# Side-chain preferences of a minibinder against an MPN domain protein

The target was an MPN domain-containing protein from Chloroflexota, and the sequence used may represent a single domain of it.

Target sequence: MKRIRQSHIEEMIDHAKEHDPNECCGILAGTGEDITHLYRVKNSTPSPFRYVMDPKEQLEVMKNAEEKGLELICFYHSHPHTPAFPSDTDIRMAVESGWVDFGYALVSLEEKGKPTVNFFMIDSEGAVIPEDYAVV

The starting design, a 90-residue minibinder, had this sequence: GDERLKGLSPKEQMKVIIADRKAQIKRATELYLELKELYKEAKEKEAKEGKTKESIRPVAFRKQFYDFMKRNLALAIKALKAEKARLAKL

Here is the predicted structure of the unmutated complex.
Amino acid sequence: MKRIRQSHIEEMIDHAKEHDPNECCGILAGTGEDITHLYRVKNSTPSPFRYVMDPKEQLEVMKNAEEKGLELICFYHSHPHTPAFPSDTDIRMAVESGWVDFGYALVSLEEKGKPTVNFFMIDSEGAVIPEDYAVV
Amino acid sequence: GDERLKGLSPKEQMKVIIADRKAQIKRATELYLELKELYKEAKEKEAKEGKTKESIRPVAFRKQFYDFMKRNLALAIKALKAEKARLAKL
């Protein structure tokens, strides 16, 4: 079970609100299932319906996480107008990129006053598996 | 959506999309080459020092980013070809 700080949940929601009506994205890192670091990443193709993490910022996150001995645990992104569930595009991109058997967090602002955060795993065959998480 | 596309004809919209795609590909190519070098450095260190916890982790970690960037670049190039073909029909 993944463990995440309440402050990181709030940070993802704040990040999503700052970029509404466009998708935002980022990376959650830590050790094992403990998420201890959040990296905001620029969406290099602003859109309400998809995101592309800026490659330069991804490289900077990789270098920073490596220096700190962290593992990448989860990618996150926001859905300004749709539920907190991976789209067909999200699933296809995960499989094609090879970031499979890997965590994905979705922040939905479909109801602007009631943000929703859900966690999933996407496997090598593109199956979406809902994951429980504990707020610590 | 993209505010720059509002009020543009379909042909003008496609030109903006293609220009963005070309810029994306140029930037992604530069960073792909940097990741390739970082991954090569990790592999050379492992070859010299043998497989240890300290040499294996950087190889696996950097490989994930290298493979991701390589795939992302290929997808962007494919998208550009499709977008150019669409423009030719507008």
């Amino acid at each position: 079970m993944k463990r995440i700080r309440q402050s990181h949940i709030e940070e993802m929601i704040d990040h999503a609100k700052e970029h509404d009506p466009n998708e935002c994205c980022g990376i959650l890192a830590g050790t094992g299932e403990d998420i201890t670091h959040l990296y905001r990443v620029k969406n290099s193709t602003p859109s309400p319906f998809r995101y592309v993490m800026d490659p330069k910022e991804q490289l900077e996150v990789m270098k920073n996480a490596e220096e700190k001995g962290l593992e990448l645990i989860c990618f996150y992104h926001s859905h300004p107008h749709t539920p907190a569930f991976p789209s067909d595009t999200d699933i296809r991109m995960a499989v094609e990129s090879g970031w499979v058997d890997f965590g994905y967090a979705l922040v939905s602002l479909e109801e602007k006053g009631k943000p929703t955060v859900n966690f999933f795993m996407i496997d090598s065959e593109g199956a979406v598996i809902p994951e429980d998480y504990a707020v610590v | 959506g993209d505010e720059r596309l509002k009020g543009l004809s379909p042909k003008e919209q496609m030109k903006v999309i293609i220009a963005d795609r070309k810029a994306q590909i140029k930037r992604a190519t530069e960073l792909y080459l940097e990741l390739k070098e970082l991954y090569k450095e990790a592999k050379e260190k492992e070859a010299k020092e043998g497989k240890t916890k300290e040499s294996i982790r950087p190889v696996a970690f950097r490989k994930q980013f290298y493979d991701f960037m390589k795939r992302n670049l290929a997808l962007a190039i494919k998208a550009l070809k499709a977008e150019k073909a669409r423009l030719a029909k507008l």

The site ran along a target helix bearing Pro55, Lys56, Gln58, Leu59, Met62, Lys63 and Glu66, and extended to the strand residue Leu72 and the stretch from Glu96 to Trp99. The binder met this surface with two helices. Nothing was measured experimentally; all structures and binding effects were computational predictions. In each round, a script made one or two substitutions in the best binder so far, called the parent.

## The binder's two helices and N-terminal loop

Round 1 put glutamine in place of Leu31 and phenylalanine in place of Arg57. Leu31, in the first helix, had rested against the target's Pro55 and Lys56. Arg57, in the second, had touched target Gly69 and hydrogen-bonded to the backbone of Leu70. The pair was predicted to diminish binding and was dropped. The variant could not be placed reliably on the target, and neither substitution could be blamed individually.

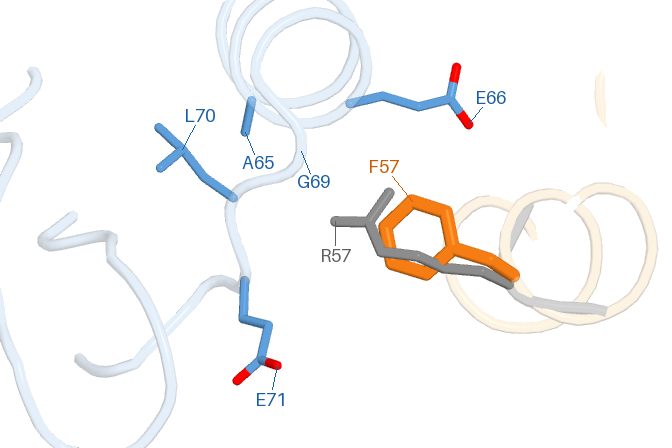
Phenylalanine (new side chain, orange) in place of Arg57 (old side chain, gray), overlaid on the parent's pose near target Glu66, Gly69 and Leu70 (blue). Throughout, dashed lines are the polar contacts of just the one model drawn; some don't hold up in repeat predictions, and the text doesn't count them.

Round 2 tried serine in place of Phe65, whose ring reached from the second helix to the target's Met62, Leu72 and Trp99. Predicted affinity was lower. No dependable model of the complex emerged, but a small polar side chain would probably leave this hydrophobic patch poorly covered.

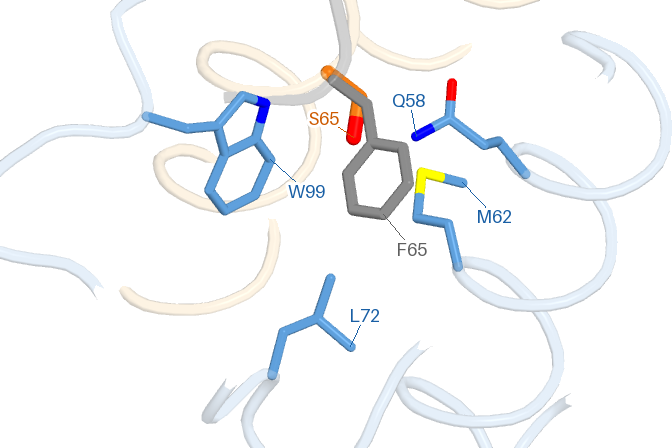
Serine in place of Phe65, overlaid on the parent's pose with target Gln58, Met62, Leu72 and Trp99.

In round 3, valine stood in place of Leu31, the first-helix neighbor of target Pro55 and Lys56. This variant was a far better predicted binder and became the parent. Valine kept both contacts and added the target's Leu59. Although valine generally suits a helix less well than leucine, its shorter side chain, branched close to the backbone, may have fitted more snugly against the target helix.

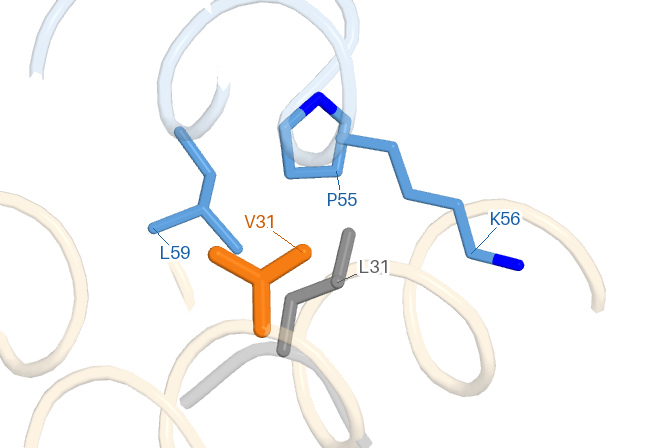
Valine in place of Leu31, with target Pro55, Lys56 and Leu59.

Round 4 introduced leucine in place of Asp2, a loop residue with no consistent partner on the target. Predicted binding was essentially unchanged, and the parent was retained. The leucine reached target Phe49, but a contact made by a presumably mobile chain end may have been worth little.

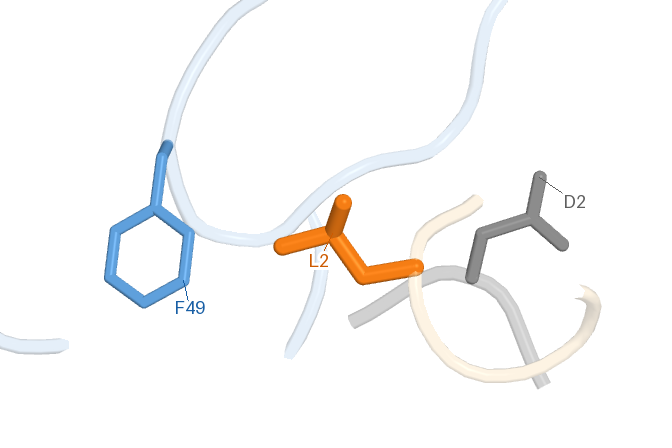
Leucine in place of Asp2 near target Phe49, with the parent overlaid on the variant's pose.

## Around the target's Glu66 and Trp99

Round 5 put histidine in place of Arg62, a second-helix residue that lay against target Glu66 and formed a salt bridge with it. The substitution was computed to be strongly unfavorable. Histidine still touched Glu66 and hydrogen-bonded to it, but the salt bridge was gone, as was the bond from binder Arg57 to the backbone of target Leu70. Being shorter and mostly uncharged, histidine was probably a poor substitute for arginine opposite a carboxylate.

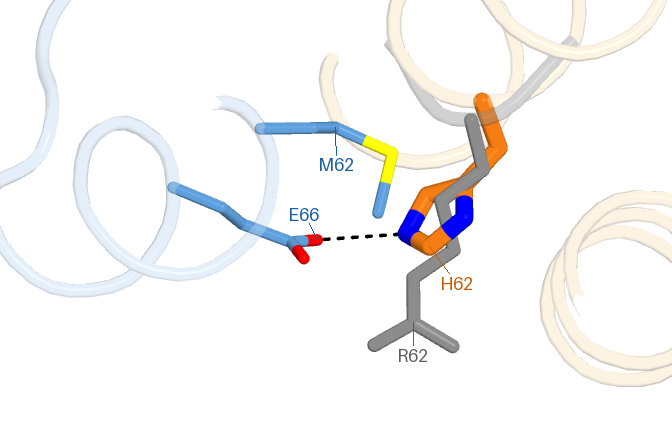
Histidine in place of Arg62, with target Met62 and Glu66.

Farther along that helix, round 6 tested lysine in place of Arg71, which in this parent touched target Ser97. Predicted affinity stayed about level, so arginine remained. Lysine made the same contact, suggesting that either long, positively charged side chain could serve.

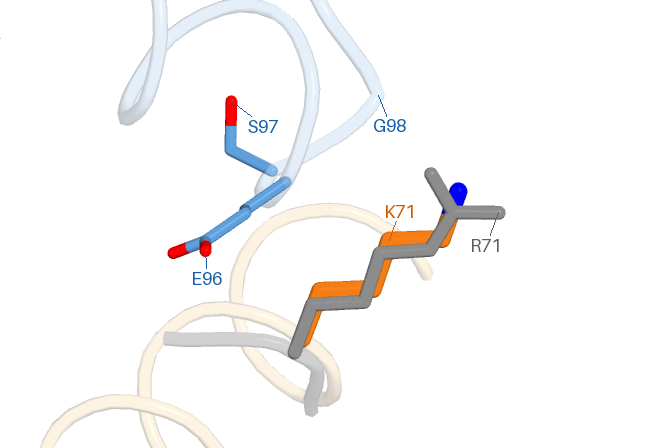
Lysine in place of Arg71, with target Glu96, Ser97 and Gly98.

Round 7 combined phenylalanine in place of Glu34 with histidine in place of Phe68. Glu34, in the first helix, had leaned on target Leu59 and formed a salt bridge with Lys63, while Phe68, in the second, had met target Ser97 and Trp99. The result was a poorer predicted binder. Phe34 kept the Leu59 contact without the salt bridge. His68 lay against target Trp99 and hydrogen-bonded to it and to Gln58, and binder Arg71 gained a contact with target Gly98. Losing the charge pair was a plausible cost, although this round did not separate the two substitutions.

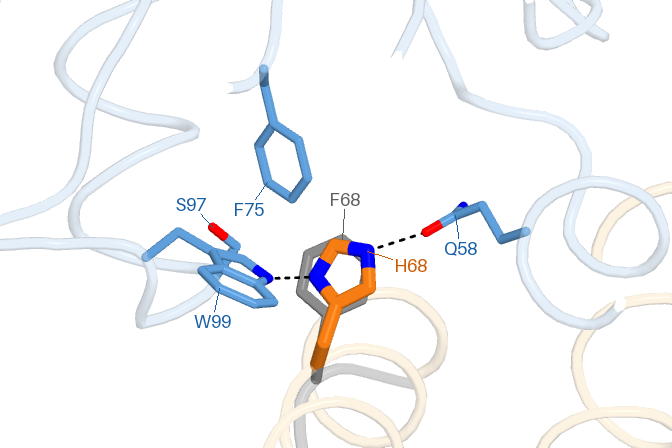
Histidine in place of Phe68, with target Gln58, Phe75, Ser97 and Trp99.

Round 8 set isoleucine in place of Pro58, a second-helix residue that only grazed target Glu66. This was predicted to boost binding and was carried forward. Isoleucine made fuller contact with Glu66, and binder Arg57 shifted its hydrogen bond from the target backbone at Leu70 to that at Glu66. The gain may have come from the closer contact or simply from removing proline, which constrains the backbone and lacks the amide hydrogen used in helical bonding.

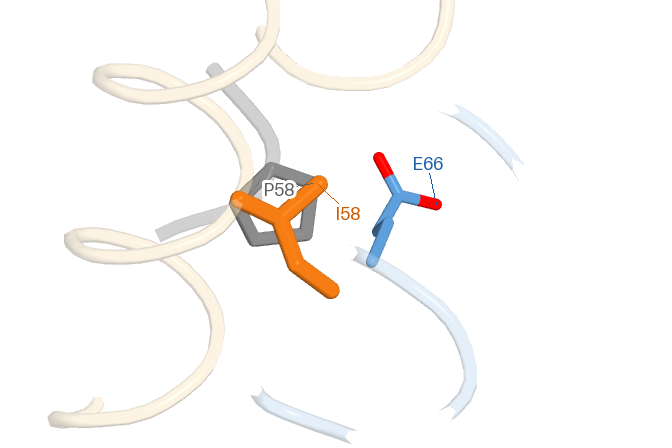
Isoleucine in place of Pro58, with target Glu66.

Round 9 tried tryptophan in place of Phe65, then in contact with target Met62 and Leu72. The substitution was computed to be roughly neutral and was not kept. The larger ring retained both partners and also reached the target's Ile27 and Gln58. Taken with the serine variant, this suggested that the position needed a bulky hydrophobic group and that phenylalanine was already large enough.

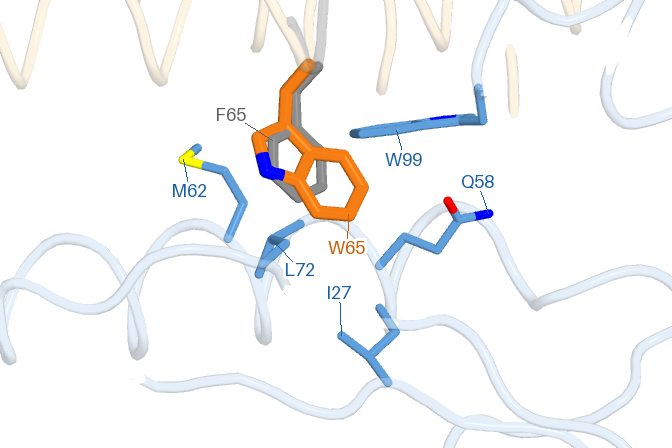
Tryptophan in place of Phe65, with target Ile27, Gln58, Met62, Leu72 and Trp99.

Round 10 paired leucine in place of Ala28, which touched target Pro55 from the first helix, with serine in place of Phe68, which touched target Ser97 and Trp99. Predicted affinity was higher, and both substitutions entered the parent. Leu28 stayed against Pro55. Ser68 remained beside Trp99 and hydrogen-bonded to it and to the Ser97 backbone, while binder Arg71 lost its own bond to that backbone. Either better coverage of the proline or less crowding beside the tryptophan could have been responsible.

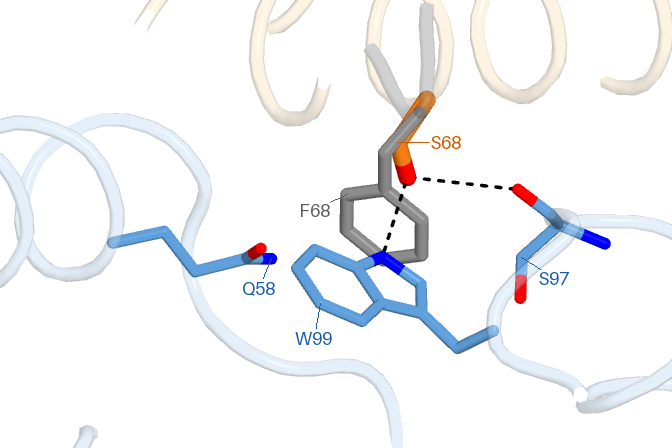
Serine in place of Phe68, with target Gln58, Ser97 and Trp99.

## Along the target helix from Pro55, and its flanks

In round 11, threonine stood in place of Arg27, a first-helix residue salt-bridged to target Asp54. Predicted binding hardly moved, and the parent was unchanged. Threonine gave up the bridge and settled against the target's Pro55 and Lys56, perhaps exchanging one modest interaction for another of similar value.

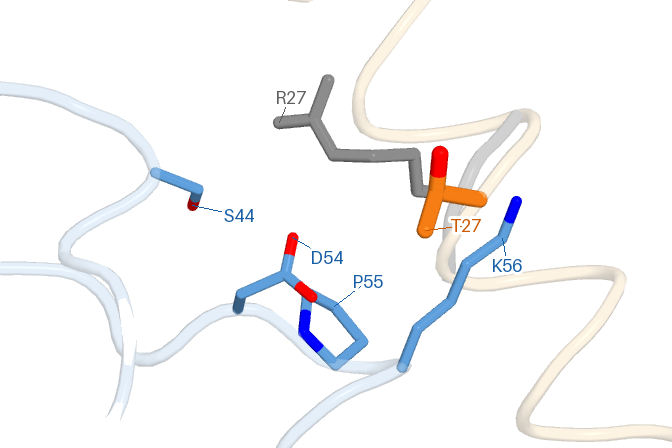
Threonine in place of Arg27, with target Asp54, Pro55 and Lys56.

Round 12 put threonine in place of Arg62, which now touched target Met62 as well as pairing with Glu66. The substitution was predicted to diminish binding. Threonine made no lasting contact with the target. Elsewhere, binder Glu54 came close to the like-charged Glu66, and binder Phe61 lost touch with target Ala65. A new hydrogen bond from binder Gln64 to the target's Gly98 backbone and a contact from binder Met69 to target Gln58 evidently did not compensate. As with histidine, the likely cost was the loss of a long, positive partner for Glu66.

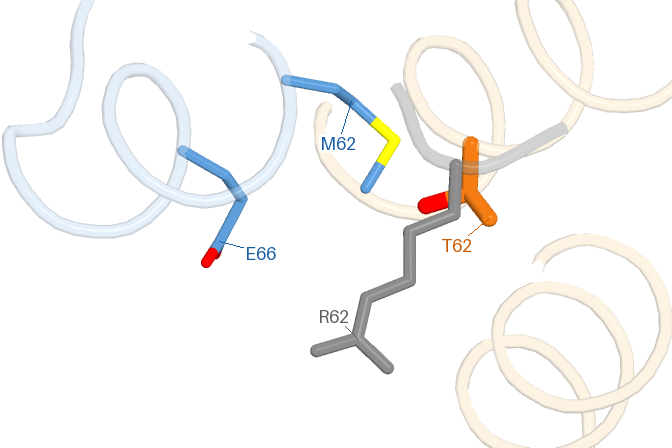
Threonine in place of Arg62, with target Met62 and Glu66.

Round 13 introduced valine in place of Gly1, which had no stable target contact, and alanine in place of Ser68, which hydrogen-bonded to target Trp99 and the Ser97 backbone. The variant was a comparable predicted binder and was set aside. The Val1 backbone bonded to target Asn22, while Ala68 touched Trp99 without either of serine's hydrogen bonds. Unless the new terminal bond masked their loss, those two probably contributed little.

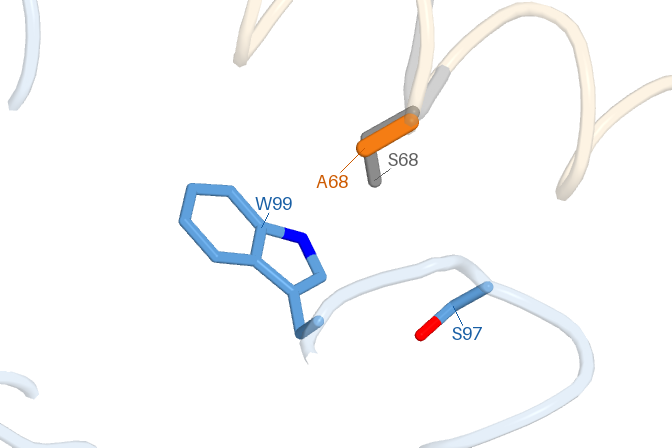
Alanine in place of Ser68, with target Ser97 and Trp99.

Round 14 tested lysine in place of Leu28, opposite target Pro55. There was no appreciable change in predicted affinity, and leucine stayed. Lysine preserved the contact, presumably because its hydrocarbon stem could meet the proline ring while its charge remained in solvent.

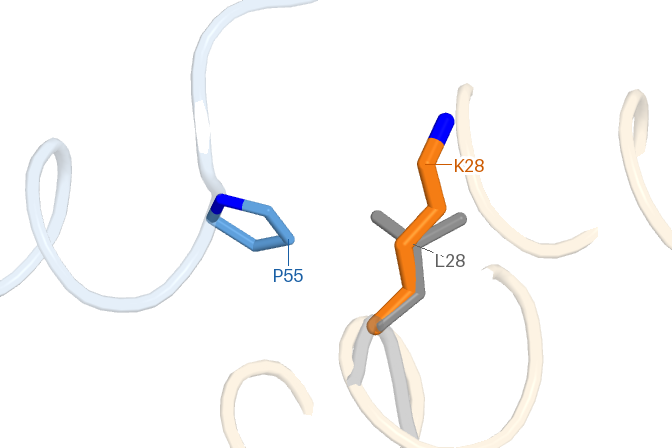
Lysine in place of Leu28, with target Pro55.

Round 15 set isoleucine in place of Leu38, a first-helix residue that merely brushed target Leu59, Met62 and Lys63. The computed effect was negligible, and the substitution was not adopted. Isoleucine made only glancing contact with Leu59 and Met62, so the position was probably too peripheral for its branching to matter.

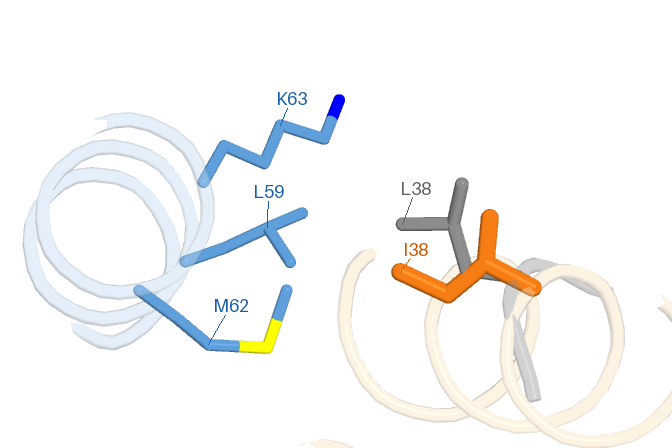
Isoleucine in place of Leu38, with target Leu59, Met62 and Lys63.

Round 16 tried histidine in place of Ser68, the hydrogen-bonding partner of target Trp99 and the Ser97 backbone. Predicted binding was much the same, and serine was retained. Histidine touched and bonded to Trp99 but lost the Ser97 bond. Binder Arg71 picked up target Gly98, while binder Phe65 parted from Trp99. This tolerance of histidine made the replacement of Glu34 the likelier liability in round 7, although the parents differed.

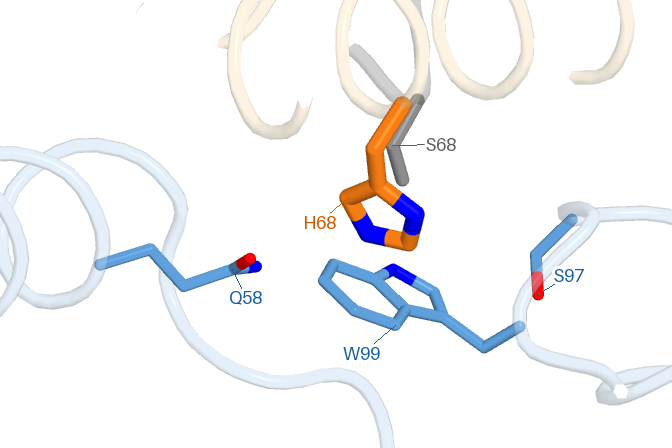
Histidine in place of Ser68, with target Gln58, Ser97 and Trp99.

Round 17 combined glutamine in place of Leu28, which touched target Pro55, with glutamate in place of Ile58, which touched target Glu66. Together they were computed to be about neutral, and neither was kept. Gln28 maintained the proline contact, whereas Glu58 brought a negative charge close to Glu66. Binder Gln64 gained a bond to the target's Gly98 backbone, and binder Phe61 left target Ala65. Barring compensation between the substitutions, the tolerance of glutamate suggested that round 8 owed more to removing proline than to adding a hydrophobic group.

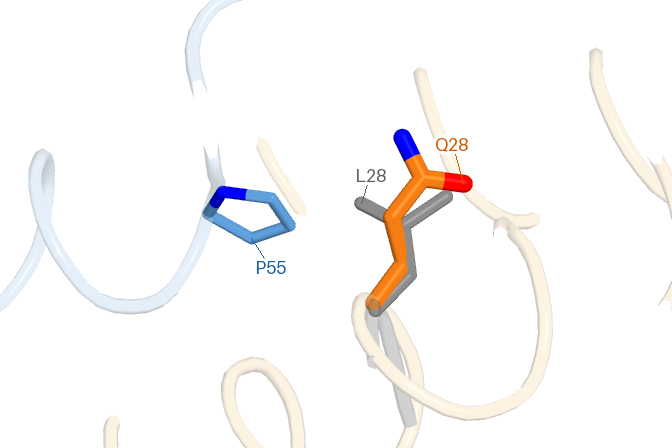
Glutamine in place of Leu28, with target Pro55.

Round 18 put threonine in place of Arg27 and leucine in place of Phe61. Arg27 had paired with target Asp54, and Phe61, in the second helix, had sat among target Met62, Ala65, Glu66 and Leu72. The combination was a better predicted binder and became the parent. Thr27 again met target Pro55 and Lys56, and Leu61 kept the ring's partners. Binder Arg57 gained contacts with target Gly69 and Glu71 and regained its bond to the Leu70 backbone, while binder Ser68 lost its bond to target Ser97. Because threonine alone had been neutral on the same parent, the gain probably depended on Leu61, whose smaller side chain may have let the helix settle closer to the target loop.

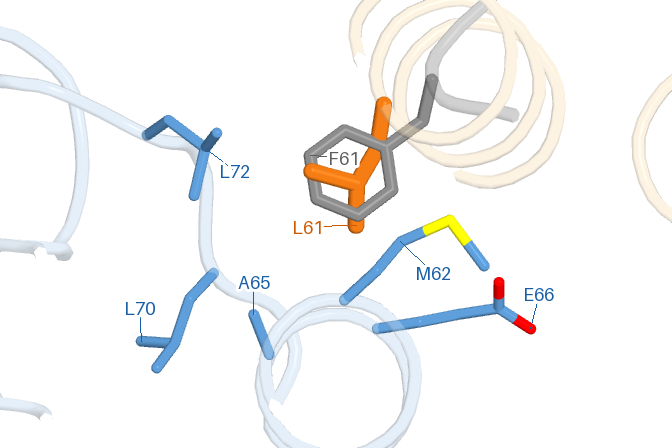
Leucine in place of Phe61, with target Met62, Ala65, Glu66, Leu70 and Leu72.

Round 19 tested arginine in place of Leu28, still against target Pro55. Predicted affinity was about equal, and the parent stood. Arginine kept the contact, as lysine and glutamine had, suggesting that the tip of this side chain mattered little.

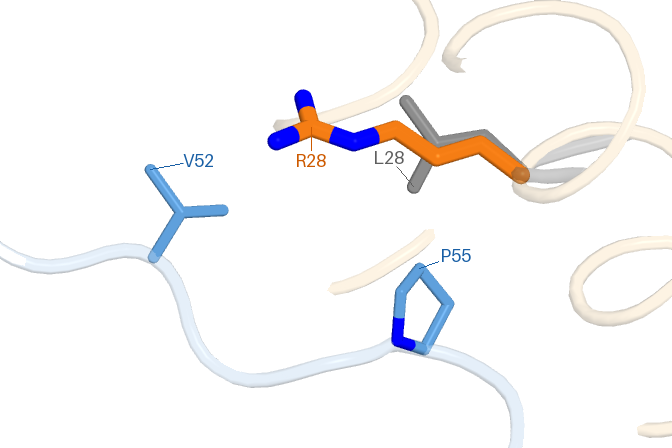
Arginine in place of Leu28, with target Val52 and Pro55.

## The interface as a whole

The best design overall came from round 18 and was a far better predicted binder than the start, with a confidently modeled interface. It differed from the start in carrying Thr27, Leu28, Val31, Ile58, Leu61 and Ser68.

Final sequence: GDERLKGLSPKEQMKVIIADRKAQIKTLTEVYLELKELYKEAKEKEAKEGKTKESIRIVALRKQFYDSMKRNLALAIKALKAEKARLAKL

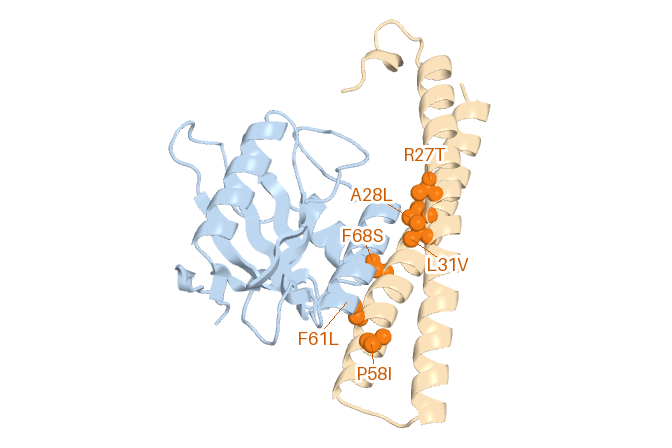
The whole final complex, with the target in pale blue, the binder in pale orange and the side chains that differ from the start as orange spheres.

The predictions favored a hydrophobic center of well-fitted side chains: valine at binder position 31 against target Pro55, Lys56 and Leu59, and leucine at 61 with a large aromatic at 65 over target Met62 and Leu72. Beside this center they favored arginine at 62 to pair with target Glu66 and, less certainly, glutamate at 34 for target Lys63 and arginine at 57 for the nearby target backbone. Binder position 28 accepted varied long side chains, position 68 accepted serine, histidine and apparently alanine, and extra contacts from the N-terminus brought no clear predicted benefit. The choices to avoid, according to the predictions, were proline at 58, a small polar residue at 65 and, above all, a shorter, uncharged residue at 62.